# Tuning a helical minibinder against a bacterial nucleotidyltransferase

The target is a bacterial nucleotidyltransferase, or possibly one domain of it.

Target sequence: MNPKKRDNFLKALDSLEEAIALPIENQRDIAGIIKNFEFVYELGWKFLKAYLEDQGMESGSPKDVLTKAFQSKIINDEKIWLEIIQARNLSVHTYDRELAEKLVSNIKNDYMNSFRELKNIH

Starting minibinder, 65 residues: DDDDEDEYIDILEDFYEELIRAVQRLIAMIRNGKDGGVSPEQIQELLREVINRFELIISFLKMLQ

Predicted structure:
């Protein structure tokens, strides 16, 4: 597998880790976290897709990739990843402050460990 | 190498399509809202969405440098 995809994912994850570690003081901080989440999501599922293809599996959509990754024991919790897909679809519309704050809370509390799990893929 | 470029192109295409949809919604709201019901807050929300999509694309391109 091409190490650039893993490296780009890890860089994006590091940026998200740094962003959620800082105090959230305004809407710009919230928007920054959500932007980092969008990068981690896109780079993460593309990295996972590339890994599955190196293993000889065909894959297409994010949901298809996640189902195959779960069946192959590469990820442990398909349900959380399906929630992450929904969260990514909603992130385009997080101009509503309440929705944005909820998404940030879910990223910090529920989704980060799933992203960290992908570090184990070599 | 071709697979790496394809993945970045796919991500840029996704962000671009999101931007275009946001711009289309903004234009439609301005055009159709002249006769009633569209608040300044609704327009500001869509403007914010458009700006966020531009900033996302710029940030992604900078990350690739």

The site is mostly helical. Target Phe39 and Leu43 form a hydrophobic patch among the charged Lys35, Glu38, Glu42 and Lys46. Residues near the target's N terminus make up one flank, and the stretch from Arg88 to Tyr95 makes up the other. The binder lays two helices across this surface.

All structures and binding effects here are computed, with nothing measured in a lab. Each trial is compared with its parent, the best design up to that point.

## Trial 1: Leu56→Thr

Leu56, on binder helix 2, rests against target Lys35, Glu38 and Phe39. With threonine here, the design ranks better and becomes the parent.

Thr56 only grazes those residues, while binder Met63 gains contact with target Phe39 and binder Tyr8 with target Asn8. A smaller, partly polar side chain may suit this charged border and let its neighbours settle.

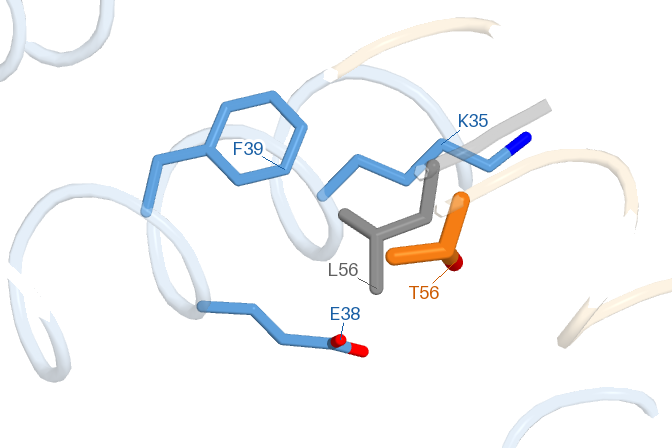
Leu56→Thr, with the old side chain in gray, the new one in orange and target Lys35, Glu38 and Phe39 in blue. Only one of the repeated predictions is pictured each time, with dashes for its possible hydrogen bonds; the description keeps to bonds found in a majority of the models.

## Trial 2: Glu7→Arg + Glu55→Tyr

Glu7, on binder helix 1, forms a salt bridge with target Lys5 and touches Leu43. Binder Glu55, on helix 2, brushes target Lys35. The pair ranks far worse and is dropped.

The variant cannot be placed reliably on the target. Arginine facing a lysine-rich patch is a plausible cause, though the tyrosine may contribute.

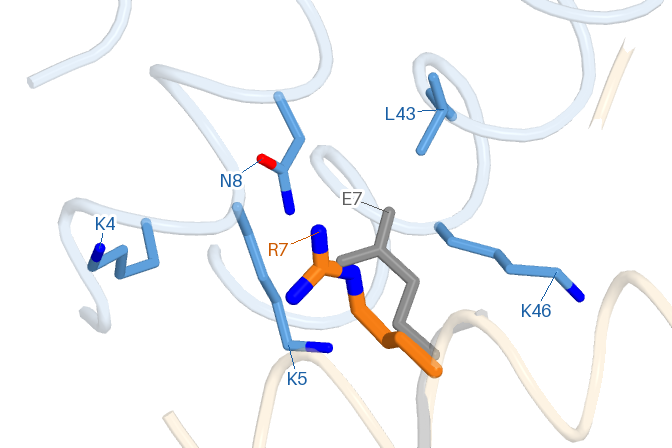
Glu7→Arg, overlaid on the parent's pose, near target Lys4, Lys5, Leu43 and Lys46.

## Trial 3: Thr56→Ser

This replacement removes a methyl group from binder Thr56, which lightly touches target Lys35, Glu38 and Phe39. It ranks worse, so threonine stays.

Ser56 hydrogen-bonds to target Lys35 and Glu38, but binder Phe15 loses its packing against target Phe39, and binder Arg53 its salt bridge to target Glu38. Those losses may outweigh the new bonds. Threonine seems to offer a useful middle size between leucine and serine.

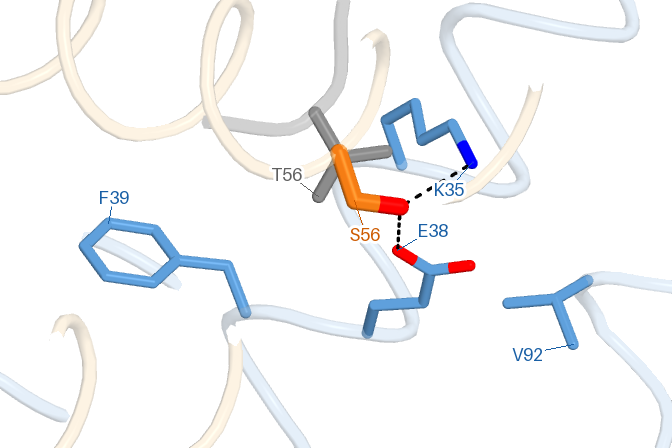
Thr56→Ser beside target Lys35, Glu38, Phe39 and Val92.

## Trial 4: Asp10→Glu + Asn52→Phe

Binder Asp10, on helix 1, just reaches target Lys46. Binder Asn52, on helix 2, skims target Lys35, Ser91, Val92 and Thr94. The ranking hardly moves, and neither replacement is kept.

Glu10 forms a salt bridge with target Lys46, and Phe52 lies against Ala31 and Lys35. Binder Asp4, Tyr8 and Arg48 lose contacts, however, which may cancel the gains.

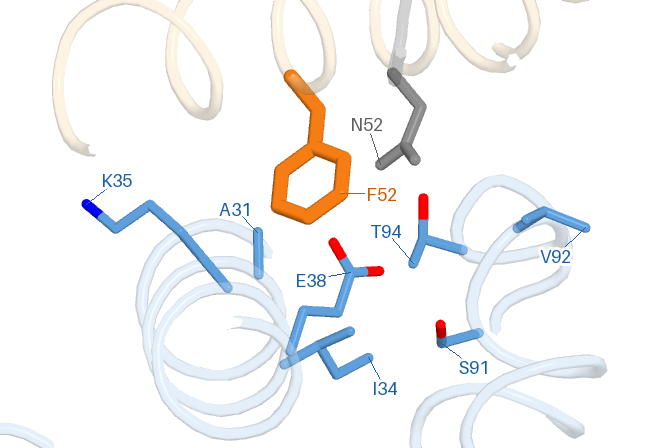
Asn52→Phe among target residues including Ala31, Lys35 and Val92.

## Trial 5: Asp3→Asn

Binder Asp3, at the start of helix 1, makes only glancing contact with target Asn2 and Lys5. Its neutral counterpart ranks about the same, leaving the parent in place.

Asn3 finds no lasting partner, which suggests that this peripheral charge matters little.

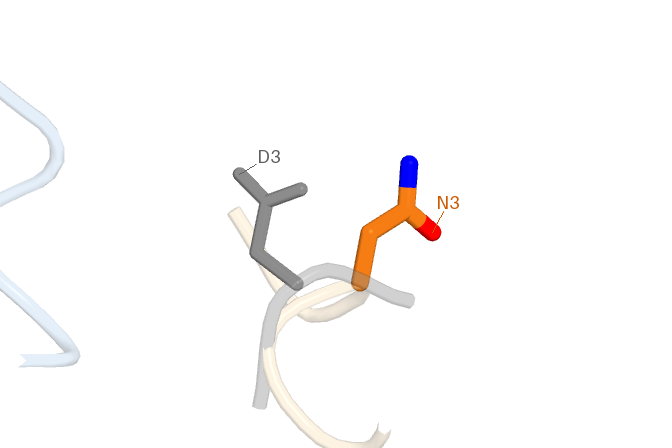
Asp3→Asn, with the parent overlaid on the new pose and no target residue near enough to draw.

## Trial 6: Phe60→Leu

Phe60, on binder helix 2, sits against target Phe39. Leucine ranks far worse and is discarded.

No dependable binding arrangement emerges. Although still hydrophobic, leucine is smaller and lacks a flat ring, so it probably cannot reproduce the fit between the aromatic side chains.

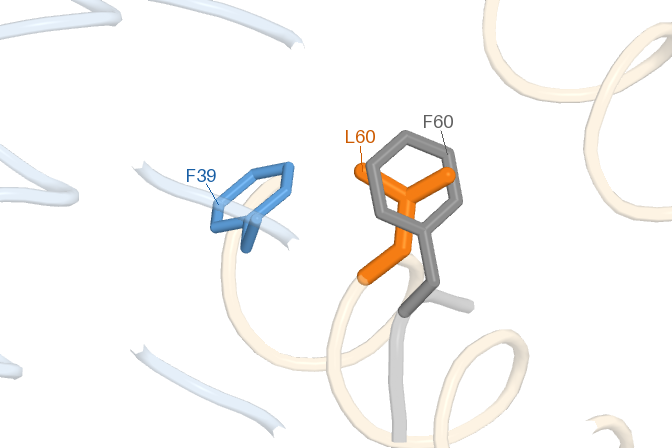
Phe60→Leu next to target Phe39.

## Trial 7: Glu7→Asp + Arg48→Phe

Binder Glu7 pairs with target Lys5 and touches Leu43, while binder Arg48, on helix 2, leans on target Tyr95. Together the replacements rank better, and both carry forward.

Asp7 bridges to target Lys46 as well as Lys5, and binder Asp10 also pairs with that Lys46. Phe48 meets target Gln27. The shorter acid may fit the lysines more neatly, but this trial cannot divide the credit.

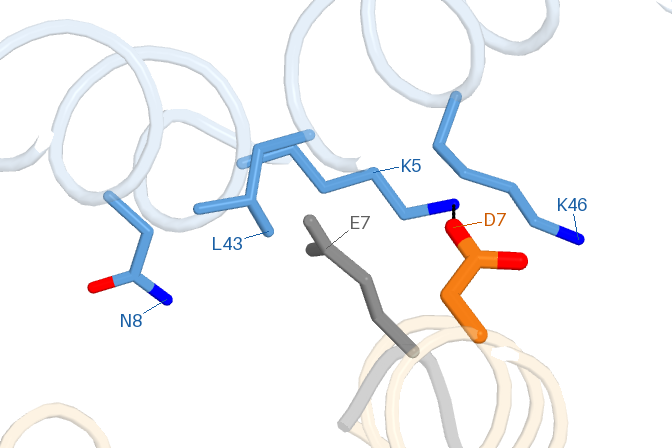
Glu7→Asp with target Lys5, Asn8, Leu43 and Lys46.

## Trial 8: Phe48→Met

The binder's new Phe48 contacts target Gln27. Methionine leaves the ranking essentially level, and the parent keeps phenylalanine.

Met48 has no consistent target contact, so the ring's contact appears dispensable. That hints, without proving it, that Asp7 matters more in the previous trial.

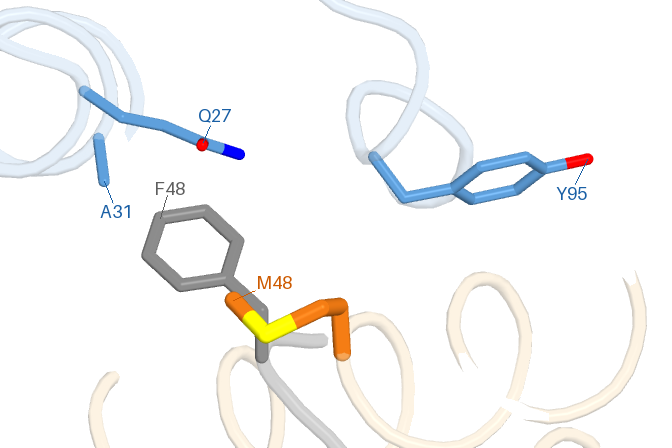
Phe48→Met near target Gln27, Ala31 and Tyr95.

## Trial 9: Phe15→Met

Binder Phe15 reaches from helix 1 to target Phe39. The methionine variant ranks far worse, so Phe15 remains.

The predicted placement becomes unreliable. As at binder position 60, a nonaromatic hydrophobe seems a poor substitute for a rigid ring beside target Phe39.

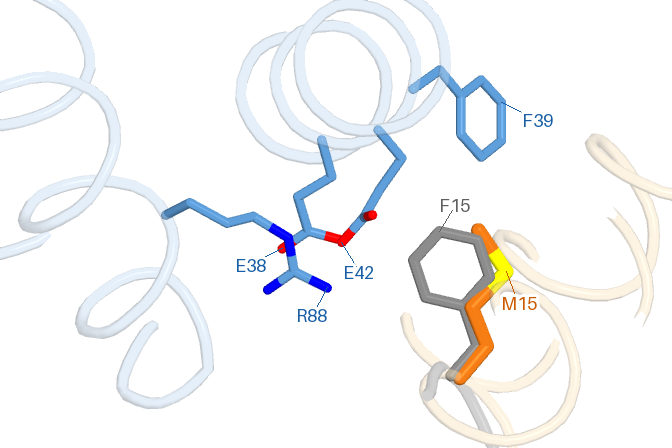
Phe15→Met with target Glu38, Phe39, Glu42 and Arg88.

## Trial 10: Glu49→Gln + Arg53→Met

On binder helix 2, Glu49 touches target Tyr95, and Arg53 forms a salt bridge with target Glu38 while lying near the like-charged Arg88. This combination ranks far worse and is set aside.

There is no trustworthy complex to inspect. Methionine cannot keep the salt bridge, making it the likelier culprit, although neither replacement is tested alone.

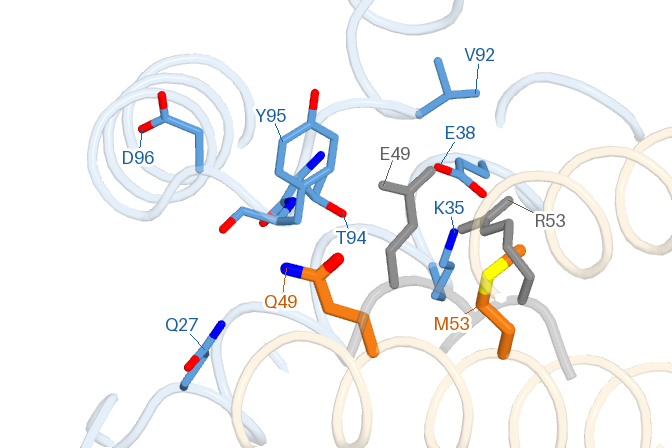
Glu49→Gln + Arg53→Met facing target residues including Glu38, Val92 and Tyr95.

## Trial 11: Arg25→His + Ser59→Asp

Binder Arg25, on helix 1, grazes target Val92 and His93. Binder Ser59, on helix 2, hydrogen-bonds to target Lys35 and lies against it and Phe39. The result ranks better, and both replacements enter the parent.

Asp59 preserves the packing and forms a salt bridge with target Lys35, while His25 has no stable contact in this model. The new charge pair is the more obvious explanation, but removing the arginine could also help.

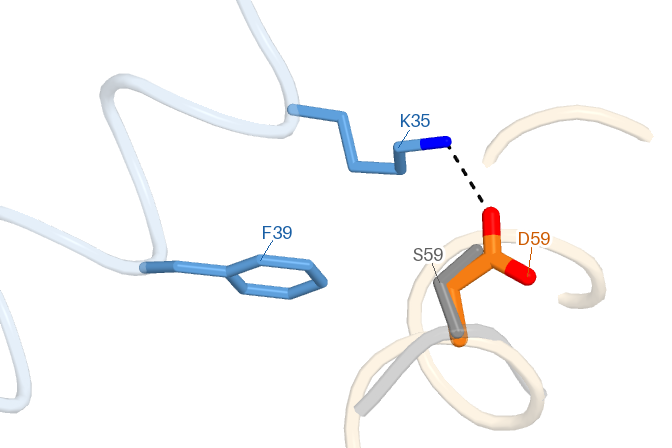
Ser59→Asp beside target Lys35 and Phe39.

## Trial 12: Asp1→Glu + Glu18→Lys

Asp1, at the binder's tip, brushes target Asn2. Glu18, on binder helix 1, pairs with target Arg88 and touches Val92. The variant ranks far worse and goes no further.

Glu1 has no steady partner. Lys18 still touches target Val92 but puts positive charge beside Arg88. Repulsion there probably hurts, even though binder Asp14 picks up a salt bridge to that arginine.

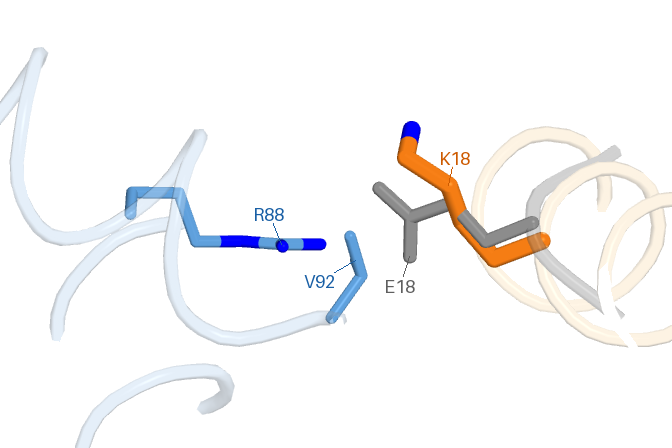
Glu18→Lys with target Arg88 and Val92.

## Trial 13: Phe15→Arg + Met63→Trp

Binder Phe15 now contacts target Phe39 and Glu42. Met63, on binder helix 2, nestles against target Ala12, Phe39 and Leu43, with a backbone hydrogen bond to Lys11. Changing both ranks far worse, and the parent stands.

The binder's position is left uncertain. Losing Phe15 could be enough, given trial 9, so any crowding from tryptophan remains a guess.

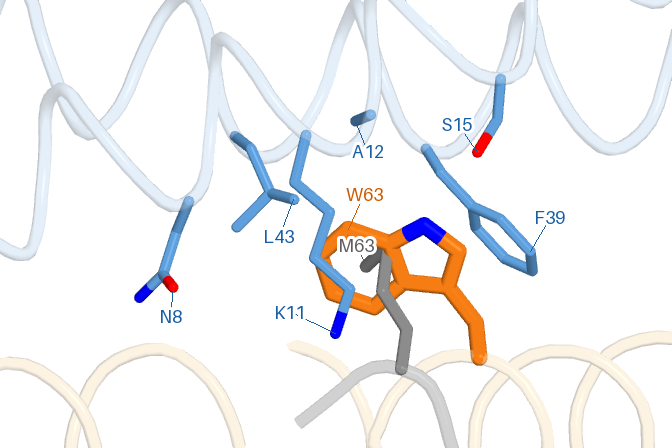
Met63→Trp among target residues including Lys11, Ala12, Phe39 and Leu43.

## Trial 14: Phe15→Leu + Leu46→Phe

Binder Phe15 lies against target Phe39 and Glu42, and Leu46, on binder helix 2, against target Tyr95. This design ranks far worse and is not retained.

Phe46 keeps the Tyr95 contact, but Leu15 only skims target Arg88, and binder Phe60 loses target Leu43. Poorer central packing is the likely reason, consistent with the other replacements of Phe15.

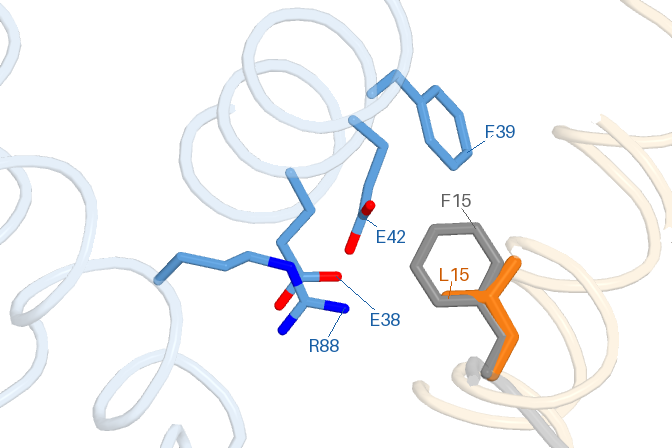
Phe15→Leu near target Glu38, Phe39, Glu42 and Arg88.

## Trial 15: Arg53→Tyr + Leu64→Phe

Binder Arg53 bridges to target Glu38, while Leu64, at the end of binder helix 2, scarcely reaches target Asn8. The pair ranks far worse, so neither is adopted.

The prediction gives no credible docking. As in trial 10, losing the arginine's salt bridge may be responsible, with a second replacement again clouding the picture.

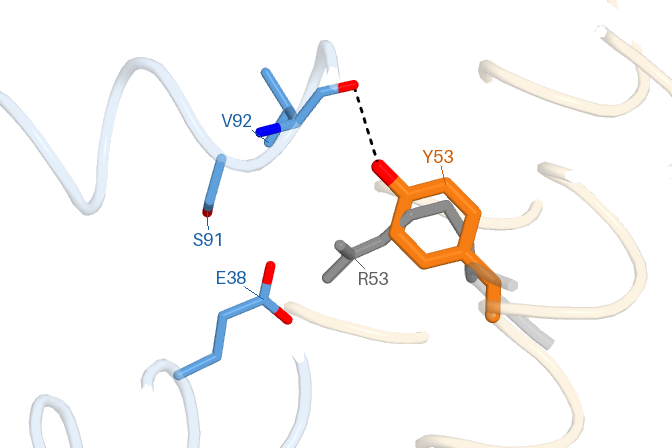
Arg53→Tyr with target Glu38, Ser91 and Val92.

## Trial 16: Glu45→Arg

Glu45, on binder helix 2, rests on target Tyr95. Reversing its charge ranks about the same, and glutamate stays.

Arg45 retains only faint contact with the tyrosine. With no salt bridge at stake, this position appears tolerant of either charge.

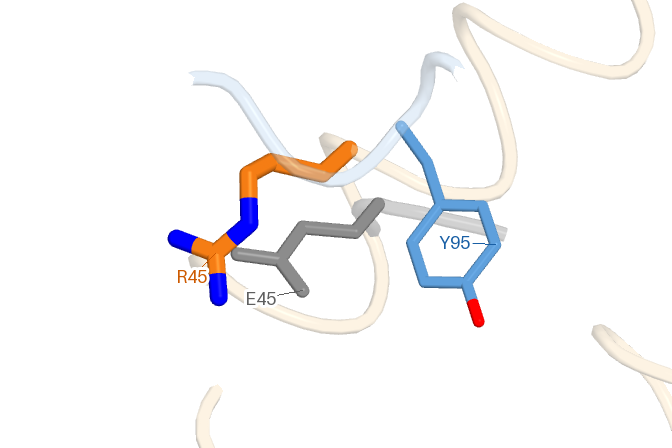
Glu45→Arg beside target Tyr95.

## Trial 17: Ile11→Leu + Glu18→Ala

On binder helix 1, Ile11 fits against target Glu42 and Lys46, and Glu18 engages target Arg88 and Val92. The double replacement ranks far worse and is rejected.

No well-defined complex is predicted. Alanine cannot pair with target Arg88, echoing trial 12, though leucine's different branching might also disturb the fit.

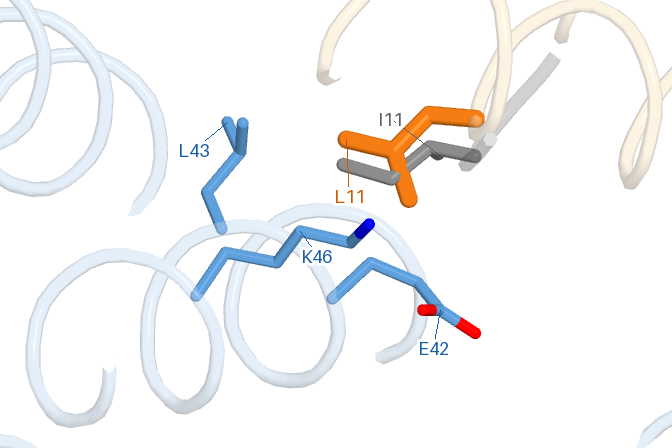
Ile11→Leu with target Glu42, Leu43 and Lys46.

## Trial 18: Glu49→Phe

Binder Glu49 lies against target Tyr95. Phenylalanine ranks better and is kept.

Phe49 spreads across target Val92, Thr94 and Tyr95, while binder Phe15 trades contact with target Glu42 for Glu38. A broad ring probably covers the nonpolar parts of this helix end and loop better than a carboxylate does.

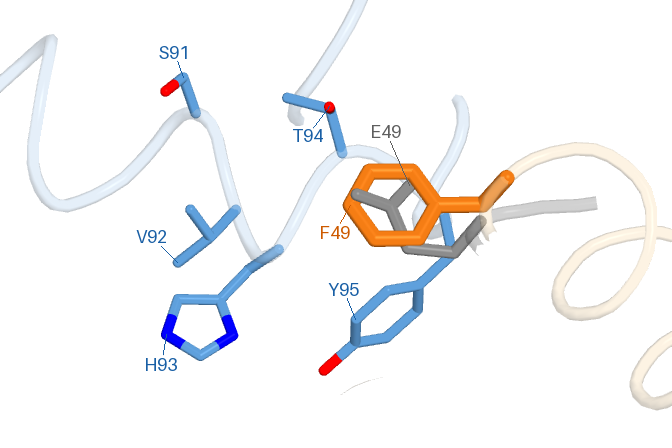
Glu49→Phe beside the target stretch from Ser91 to Tyr95.

## The resulting design

The best design is the one from trial 18: DDDDEDDYIDILEDFYEELIRAVQHLIAMIRNGKDGGVSPEQIQELLFFVINRFETIIDFLKMLQ

It carries Glu7→Asp + Arg25→His + Arg48→Phe + Glu49→Phe + Leu56→Thr + Ser59→Asp. It ranks far better than the start, and its interface is predicted with confidence.

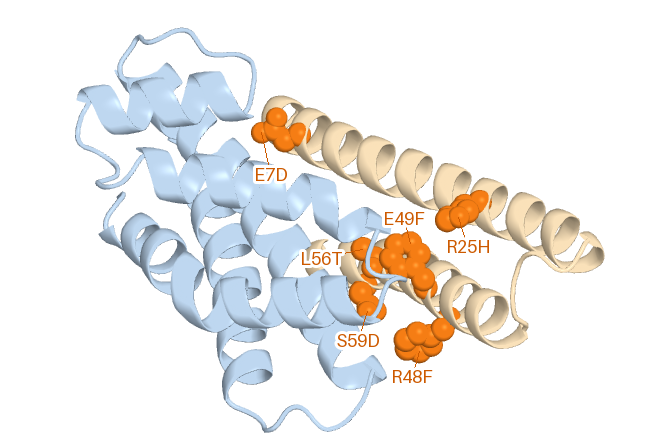
The final complex, with the target in pale blue, the binder in pale orange and side chains that differ from the start as orange spheres.

## What this target wants from a binder

At the centre, the predictions favor phenylalanine at binder positions 15 and 60, against target Phe39. Single replacements show that methionine at 15 or leucine at 60 is costly. Nearby, position 56 does best with threonine among the residues tried. Binder Ile11 and Met63 add packing, though their individual importance is untested. At the edge, phenylalanine at binder position 49 is favored for covering target Val92, Thr94 and Tyr95.

Around that packing, the predictions favor complementary charges: binder Asp7 and Asp10 at the target's Lys5 and Lys46 patch, Glu18 opposite target Arg88, Arg53 opposite target Glu38, and Asp59 opposite target Lys35. These preferences are less certain because they come from paired replacements.

Binder positions 3, 45 and 48 tolerate the changes tried. Elsewhere, the predictions argue against removing the central rings, trimming position 56 to serine, or neutralizing or reversing the charges that pair with the target.